# Fitting a nanobody to the acidic face of a PepSY domain

The target, a PepSY domain-containing protein from Pseudomonadota, presents a site crowded with aspartates and glutamates, interrupted by a lysine, a tyrosine, histidines and exposed backbone. A binder has to cover this surface while compensating its polar groups for the water they lose. Every structure and binding outcome here is a computed prediction, and none comes from an experiment.

Target sequence: MKKIQSILMVSMLLGTISVPAMADNDERIYRENRNQYITHDKAREIAIESVGGGYVKHDDVDFEYNRQYGAHFEVEVHGQDGREYEIKIDAKTGKVLYKHQDQ

Starting nanobody: QVQLVESGGGLVQAGGSLRLSCAASGSIGSIDDVGWYRQAPGKQRELVAVIIGGKTTQYADSVEGRSTISSDNAKNTVYLQLSSLKPEDTAVYYCNAVENRPRKSEKSPFYWGQGTQVTVSS

Residues are numbered sequentially along each chain, without an antibody numbering scheme. All swaps are in the binder, and each variant is built on and compared with the best design so far.

## 1. N100K and F110R

This CDR3 change is predicted to help binding. N100 rested against target H58, whereas the lysine only grazes target K57. F110 lay on target E84, and the arginine hydrogen-bonds to the backbone of target G82. Added positive charge plausibly suits the acidic surface, but the pose also shifts, with binder D32 leaving target H58 for a salt bridge to K57. Both swaps are carried forward.

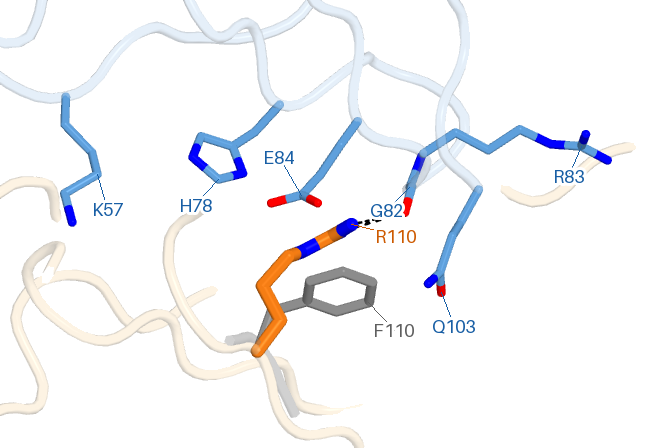
F110R near target G82 and E84, with the old side chain gray, the new one orange and target residues blue. Dashes in these pictures mark polar contacts in a single prediction; only those that persist from model to model count as bonds in the text.

## 2. D33A and K107G

Versus the best design so far, this variant is predicted to be the stronger binder. In CDR1, alanine keeps the aspartate's packing on target Y55 and K57, perhaps with less cost in shedding water. In CDR3, glycine gives up the lysine's salt bridge to target D102, while binder R101 gains contacts with target D59 and D60. Neither swap can be credited alone, and both are kept.

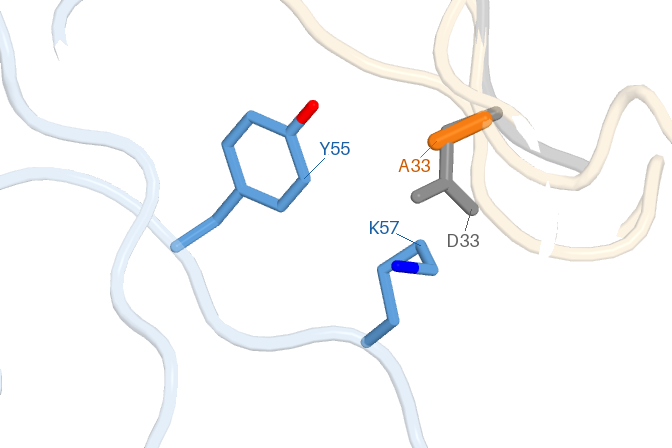
D33A beside target Y55 and K57.

## 3. R101H and E106N

If the binder takes on these CDR3 swaps, its predicted engagement is severely impaired. R101 formed salt bridges with target D60 and D62, while the shorter, mostly neutral histidine offers just a hydrogen bond to target E76. Position 106 is peripheral with either side chain, so the lost charge at 101 is the likelier cause.

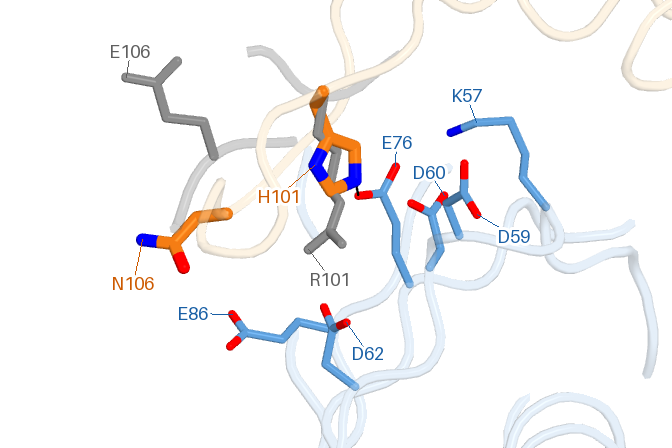
R101H and E106N near target D60, D62 and E76.

## 4. K100A and R101K

The calculations indicate that this pair is roughly neutral for complex formation. Position 100 makes only glancing contact before and after. K101 trades the arginine's salt bridges with target D60 and D62 for one with E76, suggesting that either cation can serve this acidic cluster. The pair is not adopted.

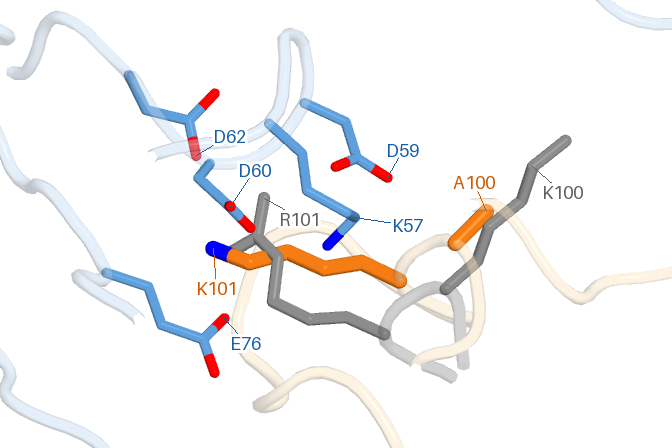
K100A and R101K near target D59, D60, D62 and E76.

## 5. R101P and S108D

I read the prediction for this pair as a large loss for binding. Proline removes the salt bridges at 101. Further along CDR3, S108 hydrogen-bonded to target K57 and E76. The aspartate pairs with K57 but also sits close to target D60, E76 and E84, whose repulsion probably outweighs that attraction.

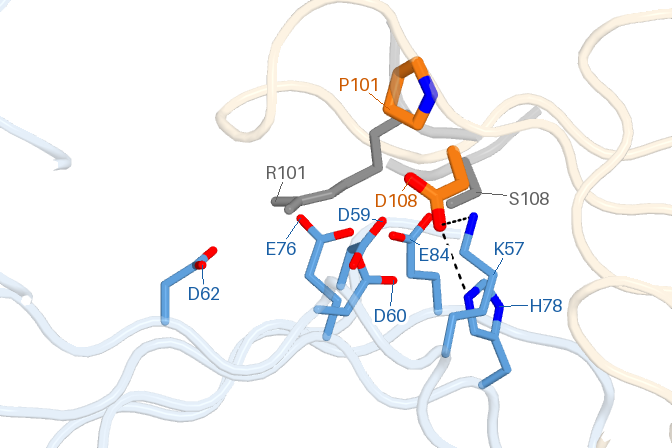
R101P and S108D among target K57, D60, E76 and E84.

## 6. R101K and G107K

This change is predicted to help binding. K101 retains the arginine's salt bridge with target D62, though not the one with D60. K107 restores the bridge to target D102 that glycine could not make, and binder K104 gains another with target D26.

Because R101K was neutral alongside K100A, the returning K107 is the likelier contributor, although it is not tested alone. If so, variant 2 improved despite its glycine. Both swaps are carried forward.

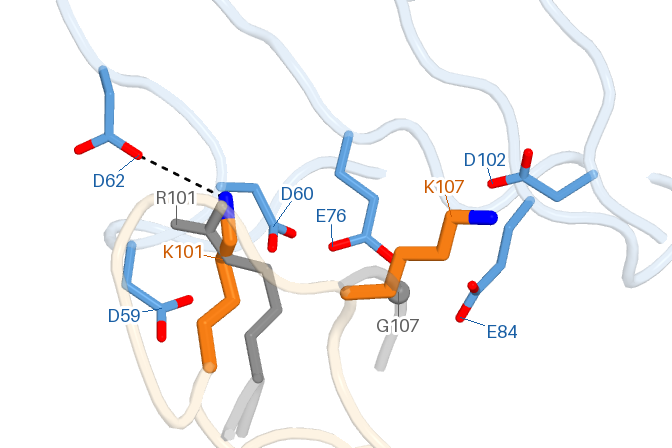
R101K and G107K near target D62 and D102.

## 7. E99P and K104I

Against the best design so far, this CDR3 variant is the weaker binder in the model. Proline preserves the backbone hydrogen bond from position 99 to target K57. K104 paired with target D26, lay across D62 and E64, and bonded to the F63 backbone, but isoleucine finds no lasting contact. A long cation seems better suited to these partners than a branched hydrocarbon.

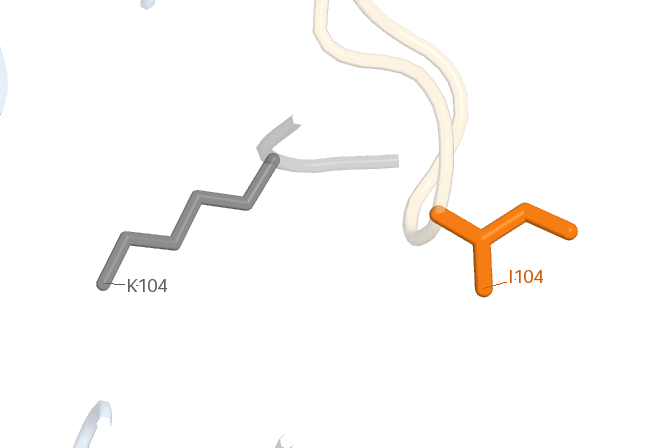
K104I, with the old binder laid onto the new pose and no target residue close enough to draw.

## 8. K101F and E106L

With these swaps, engagement is expected to be sharply impaired. Phenylalanine loses the lysine's salt bridge to target D62 and backbone bond to D59, and merely brushes target K57. E106 had no stable partner, and leucine only skims target E76. Added hydrophobic surface appears to be a poor substitute for charge here.

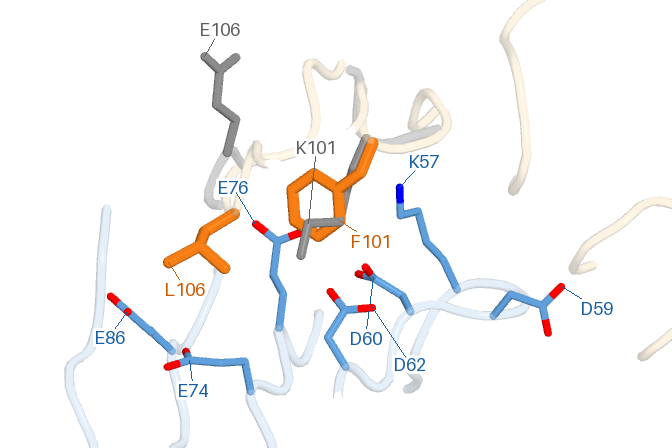
K101F and E106L near target K57, D59, D62 and E76.

## 9. D32Q and K101N

The calculations indicate that this pair disfavors complex formation. In CDR1, glutamine keeps the packing on target K57 and removes a negative charge near target D59. N101 hydrogen-bonds to target K57 and D59 but cannot form the salt bridge with D62. Those hydrogen bonds may explain why the setback is smaller than with histidine, proline or phenylalanine, though the accompanying swaps differ.

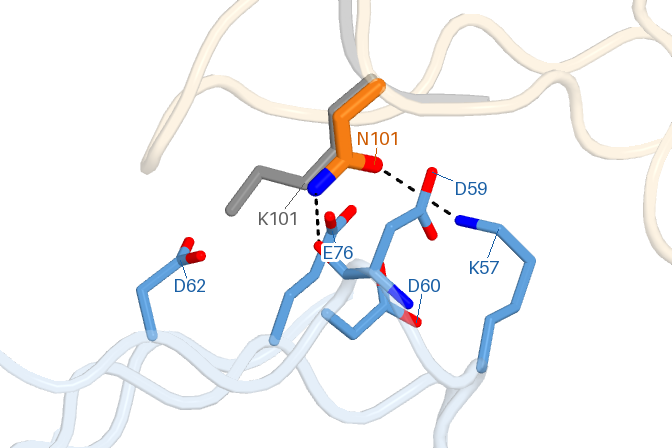
K101N near target K57, D59 and D62.

## 10. A33M and K100Y

As I read the model, this pair is a major loss for binding. A33 sat against target Y55 and K57, and K100 lay at the fringe of target K57 and D59. The variant has no reliable pose, so its contacts cannot explain the result. Crowding by the bulkier side chains is one possibility.

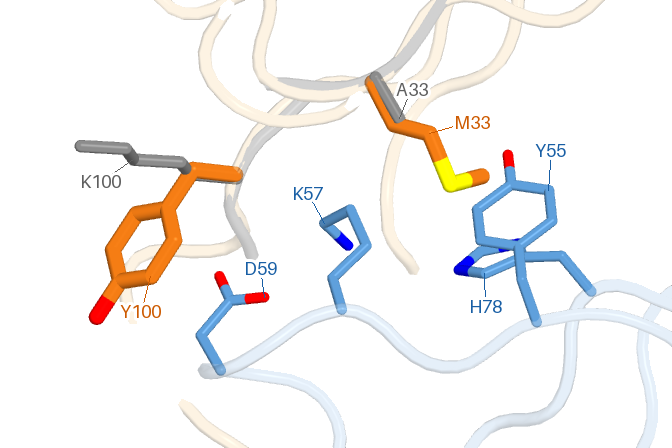
A33M and K100Y laid onto the earlier design's pose, near target Y55, K57 and D59.

## 11. D32N and K104R

This change is predicted to be about neutral for binding. N32 still packs on target K57, without the aspartate's like charge near D59. R104 keeps the lysine's bonds to target D26 and F63 and adds a salt bridge with E64. The contacts look more favorable, yet bring no computed benefit, and the swaps are not kept.

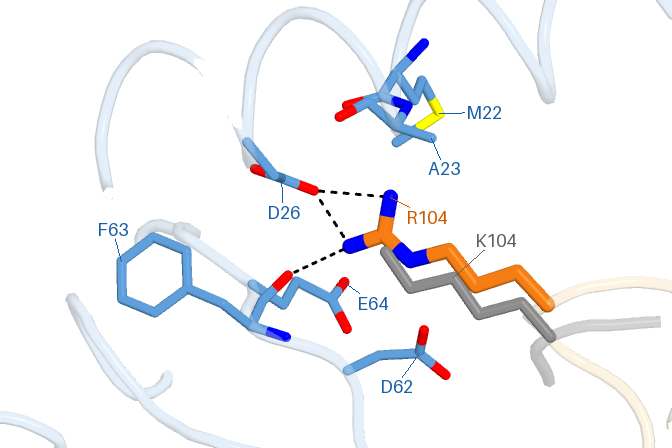
K104R among target D26, D62, F63 and E64.

## 12. K101A and S108F

Compared with the best design so far, this variant is predicted to be a much weaker binder. Alanine abandons the lysine's contacts with target D59 and D62. Phenylalanine loses the serine's hydrogen bonds to target K57, D60 and E76 and settles on no new partner. Two polar anchors go together, so their shares cannot be separated.

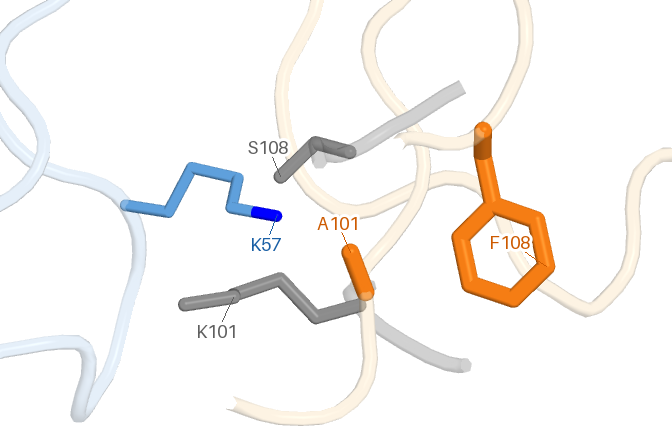
K101A and S108F near target K57, with the old binder laid onto the new pose.

## 13. A33L and Q58F

If the binder takes on this pair, its modelled engagement falls steeply. Leucine packs on the same target Y55 and K57 as alanine did. In CDR2, binder Q58 hydrogen-bonded to the backbone of target G54, which a phenylalanine side chain cannot do. Binder Y37 and K101 also lose bonds to the target backbone, so the extra bulk may disturb the wider fit.

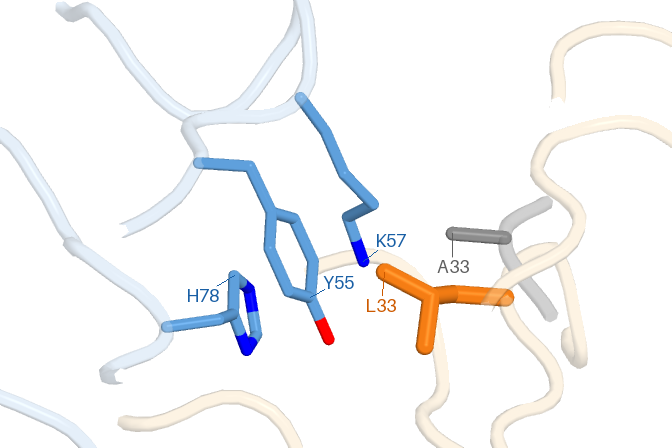
A33L beside target Y55, K57 and H78.

## 14. K104R and S108Y

The calculations indicate that these swaps strongly disfavor complex formation. Tyrosine packs on target K57, D60, H78 and E84 and bonds to D60, but loses the serine's bonds to K57 and E76. R104 holds none of the lysine's contacts around target D26. Since arginine was tolerated in variant 11, I suspect that the tyrosine displaces the loop.

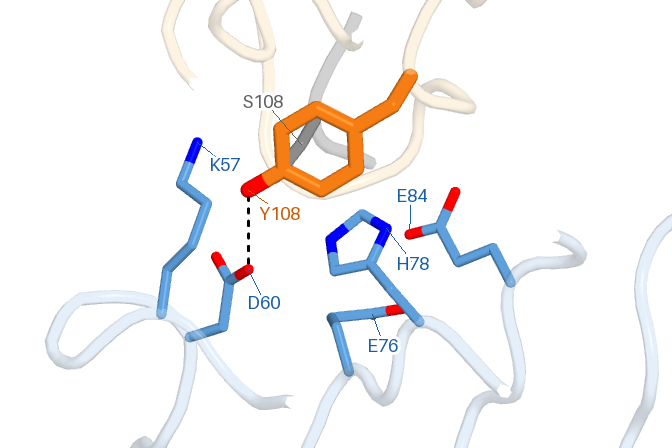
S108Y among target K57, D60, E76, H78 and E84.

## 15. V50Q and Q58V

To my eye, the prediction marks this CDR2 pair as a heavy loss for binding. The swaps put a polar amide where V50 packed on target Y55, and a hydrocarbon where Q58 bonded to the target G54 backbone. Both look chemically mismatched, but the model finds no dependable pose with which to check this.

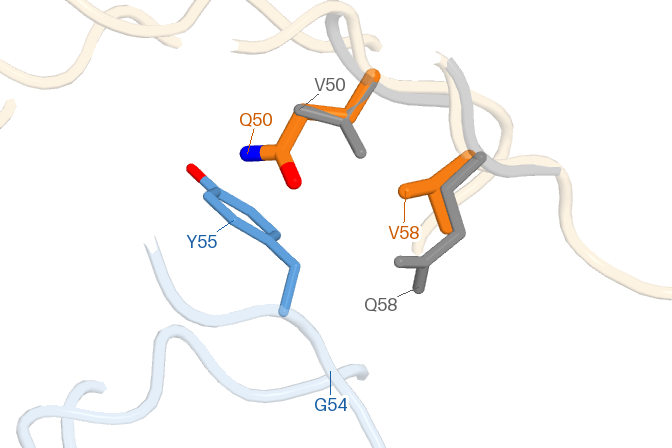
V50Q and Q58V laid onto the earlier design's pose, beside target G54 and Y55.

## 16. K107H and S108L

This change is predicted to hurt binding. Histidine gives up the lysine's salt bridge with target D102, and leucine makes no steady contact in place of the serine's hydrogen bonds. Binder K101 switches from target D62 to D60 and E76, which may cushion the loss.

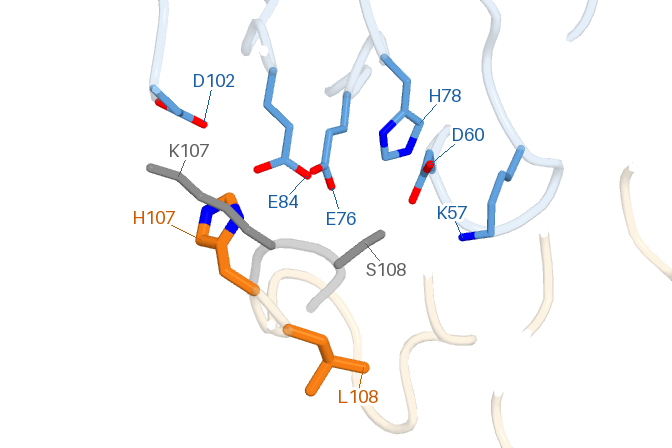
K107H and S108L near target K57, D60, E76 and D102.

## 17. I52P and S108Y

Next to the best design so far, this variant is expected to be a far weaker binder. In CDR2, proline keeps the isoleucine's packing on target Y55 and adds a backbone bond to target H58. Tyrosine replaces the serine's hydrogen bonds with packing on target K57, E76 and H78. The pose shifts and binder A33 leaves target Y55, suggesting that the new contacts come at the expense of the earlier fit.

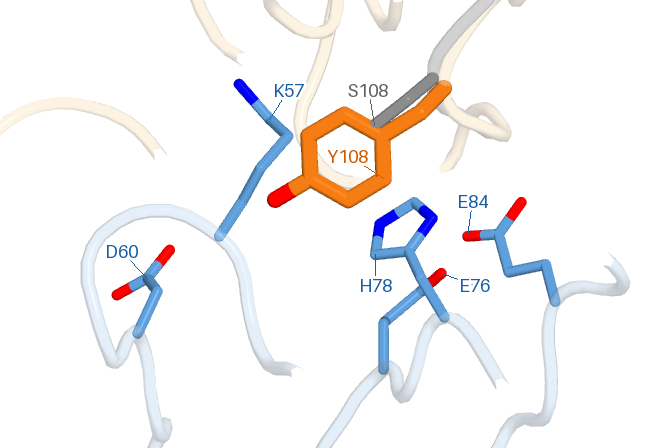
S108Y near target K57, E76 and H78, with the old binder laid onto the new pose.

## 18. A33D and R110Q

With this pair, engagement is predicted to be badly impaired. Q110 bonds to target H78 but loses the arginine's salt bridge with target E84 and bond to the G82 backbone. As the pose shifts, D33 keeps the packing on target Y55 but turns from K57 to H58, as in the starting design. Both swaps make the binder more negative, which probably counts against it.

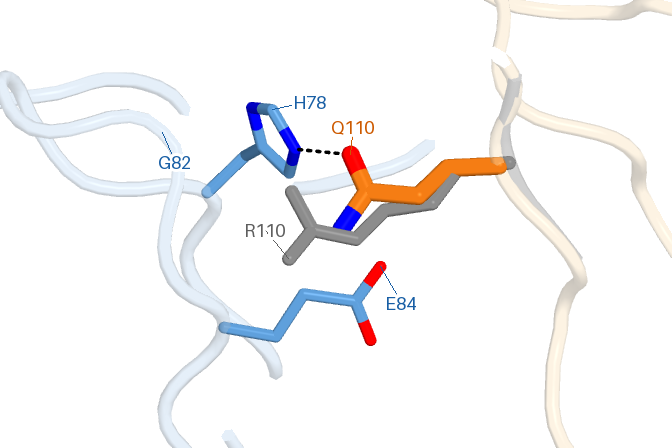
R110Q near target H78, G82 and E84, with the old binder laid onto the new pose.

## 19. K107L and S108Y

The calculations indicate that this pair heavily disfavors complex formation. Leucine packs on target D102 and Q103 but cannot replace the lysine's salt bridge. Tyrosine again bonds to target D60 while losing the serine's bonds to K57 and E76. Its poor showing with three different companion swaps suggests that the ring itself is a liability.

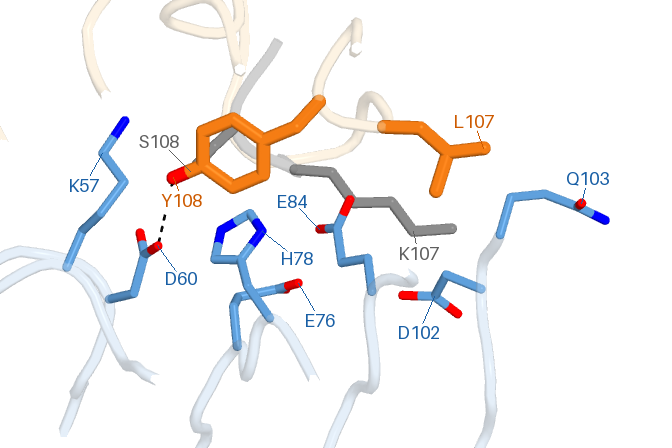
K107L and S108Y near target K57, D60, E76 and D102.

## What the target wants

The best design overall is variant 6, which carries D33A, N100K, R101K and F110R, with the original K107 restored. It has a confidently modelled interface and is predicted to bind far better than the start.

Final nanobody: QVQLVESGGGLVQAGGSLRLSCAASGSIGSIDAVGWYRQAPGKQRELVAVIIGGKTTQYADSVEGRSTISSDNAKNTVYLQLSSLKPEDTAVYYCNAVEKKPRKSEKSPRYWGQGTQVTVSS

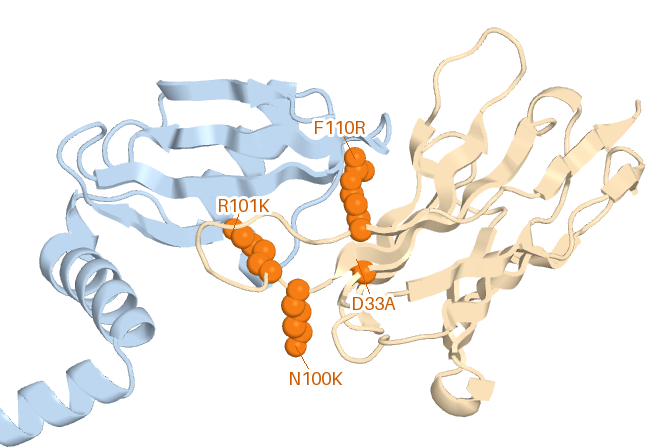
The final complex, with the target pale blue, the binder pale orange and side chains that differ from the start as orange spheres.

The predictions favor a CDR3 with long, positive side chains facing the target's acids: binder K101 at target D62, K104 at D26, K107 at D102 and R110 at E84. Arginine also appears workable at 101 and 104, while position 100 contributes little direct contact. At 108 they favor the small, polar serine, which links target K57, D60 and E76.

Outside CDR3, they favor a small, uncharged residue at 33, hydrophobic V50 and I52 against target Y55, and a hydrogen-bond partner at 58 for the target G54 backbone. Framework Y37, R45, L47 and W112 hold the target's G79 to G82 turn, though none was varied.

Since every swap was tested in a pair, these preferences are inferences. The predictions argue against removing the charge at 101, 104 or 110, placing bulk or an acid at 33 or 108, and trading salt bridges or hydrogen bonds for hydrophobic packing.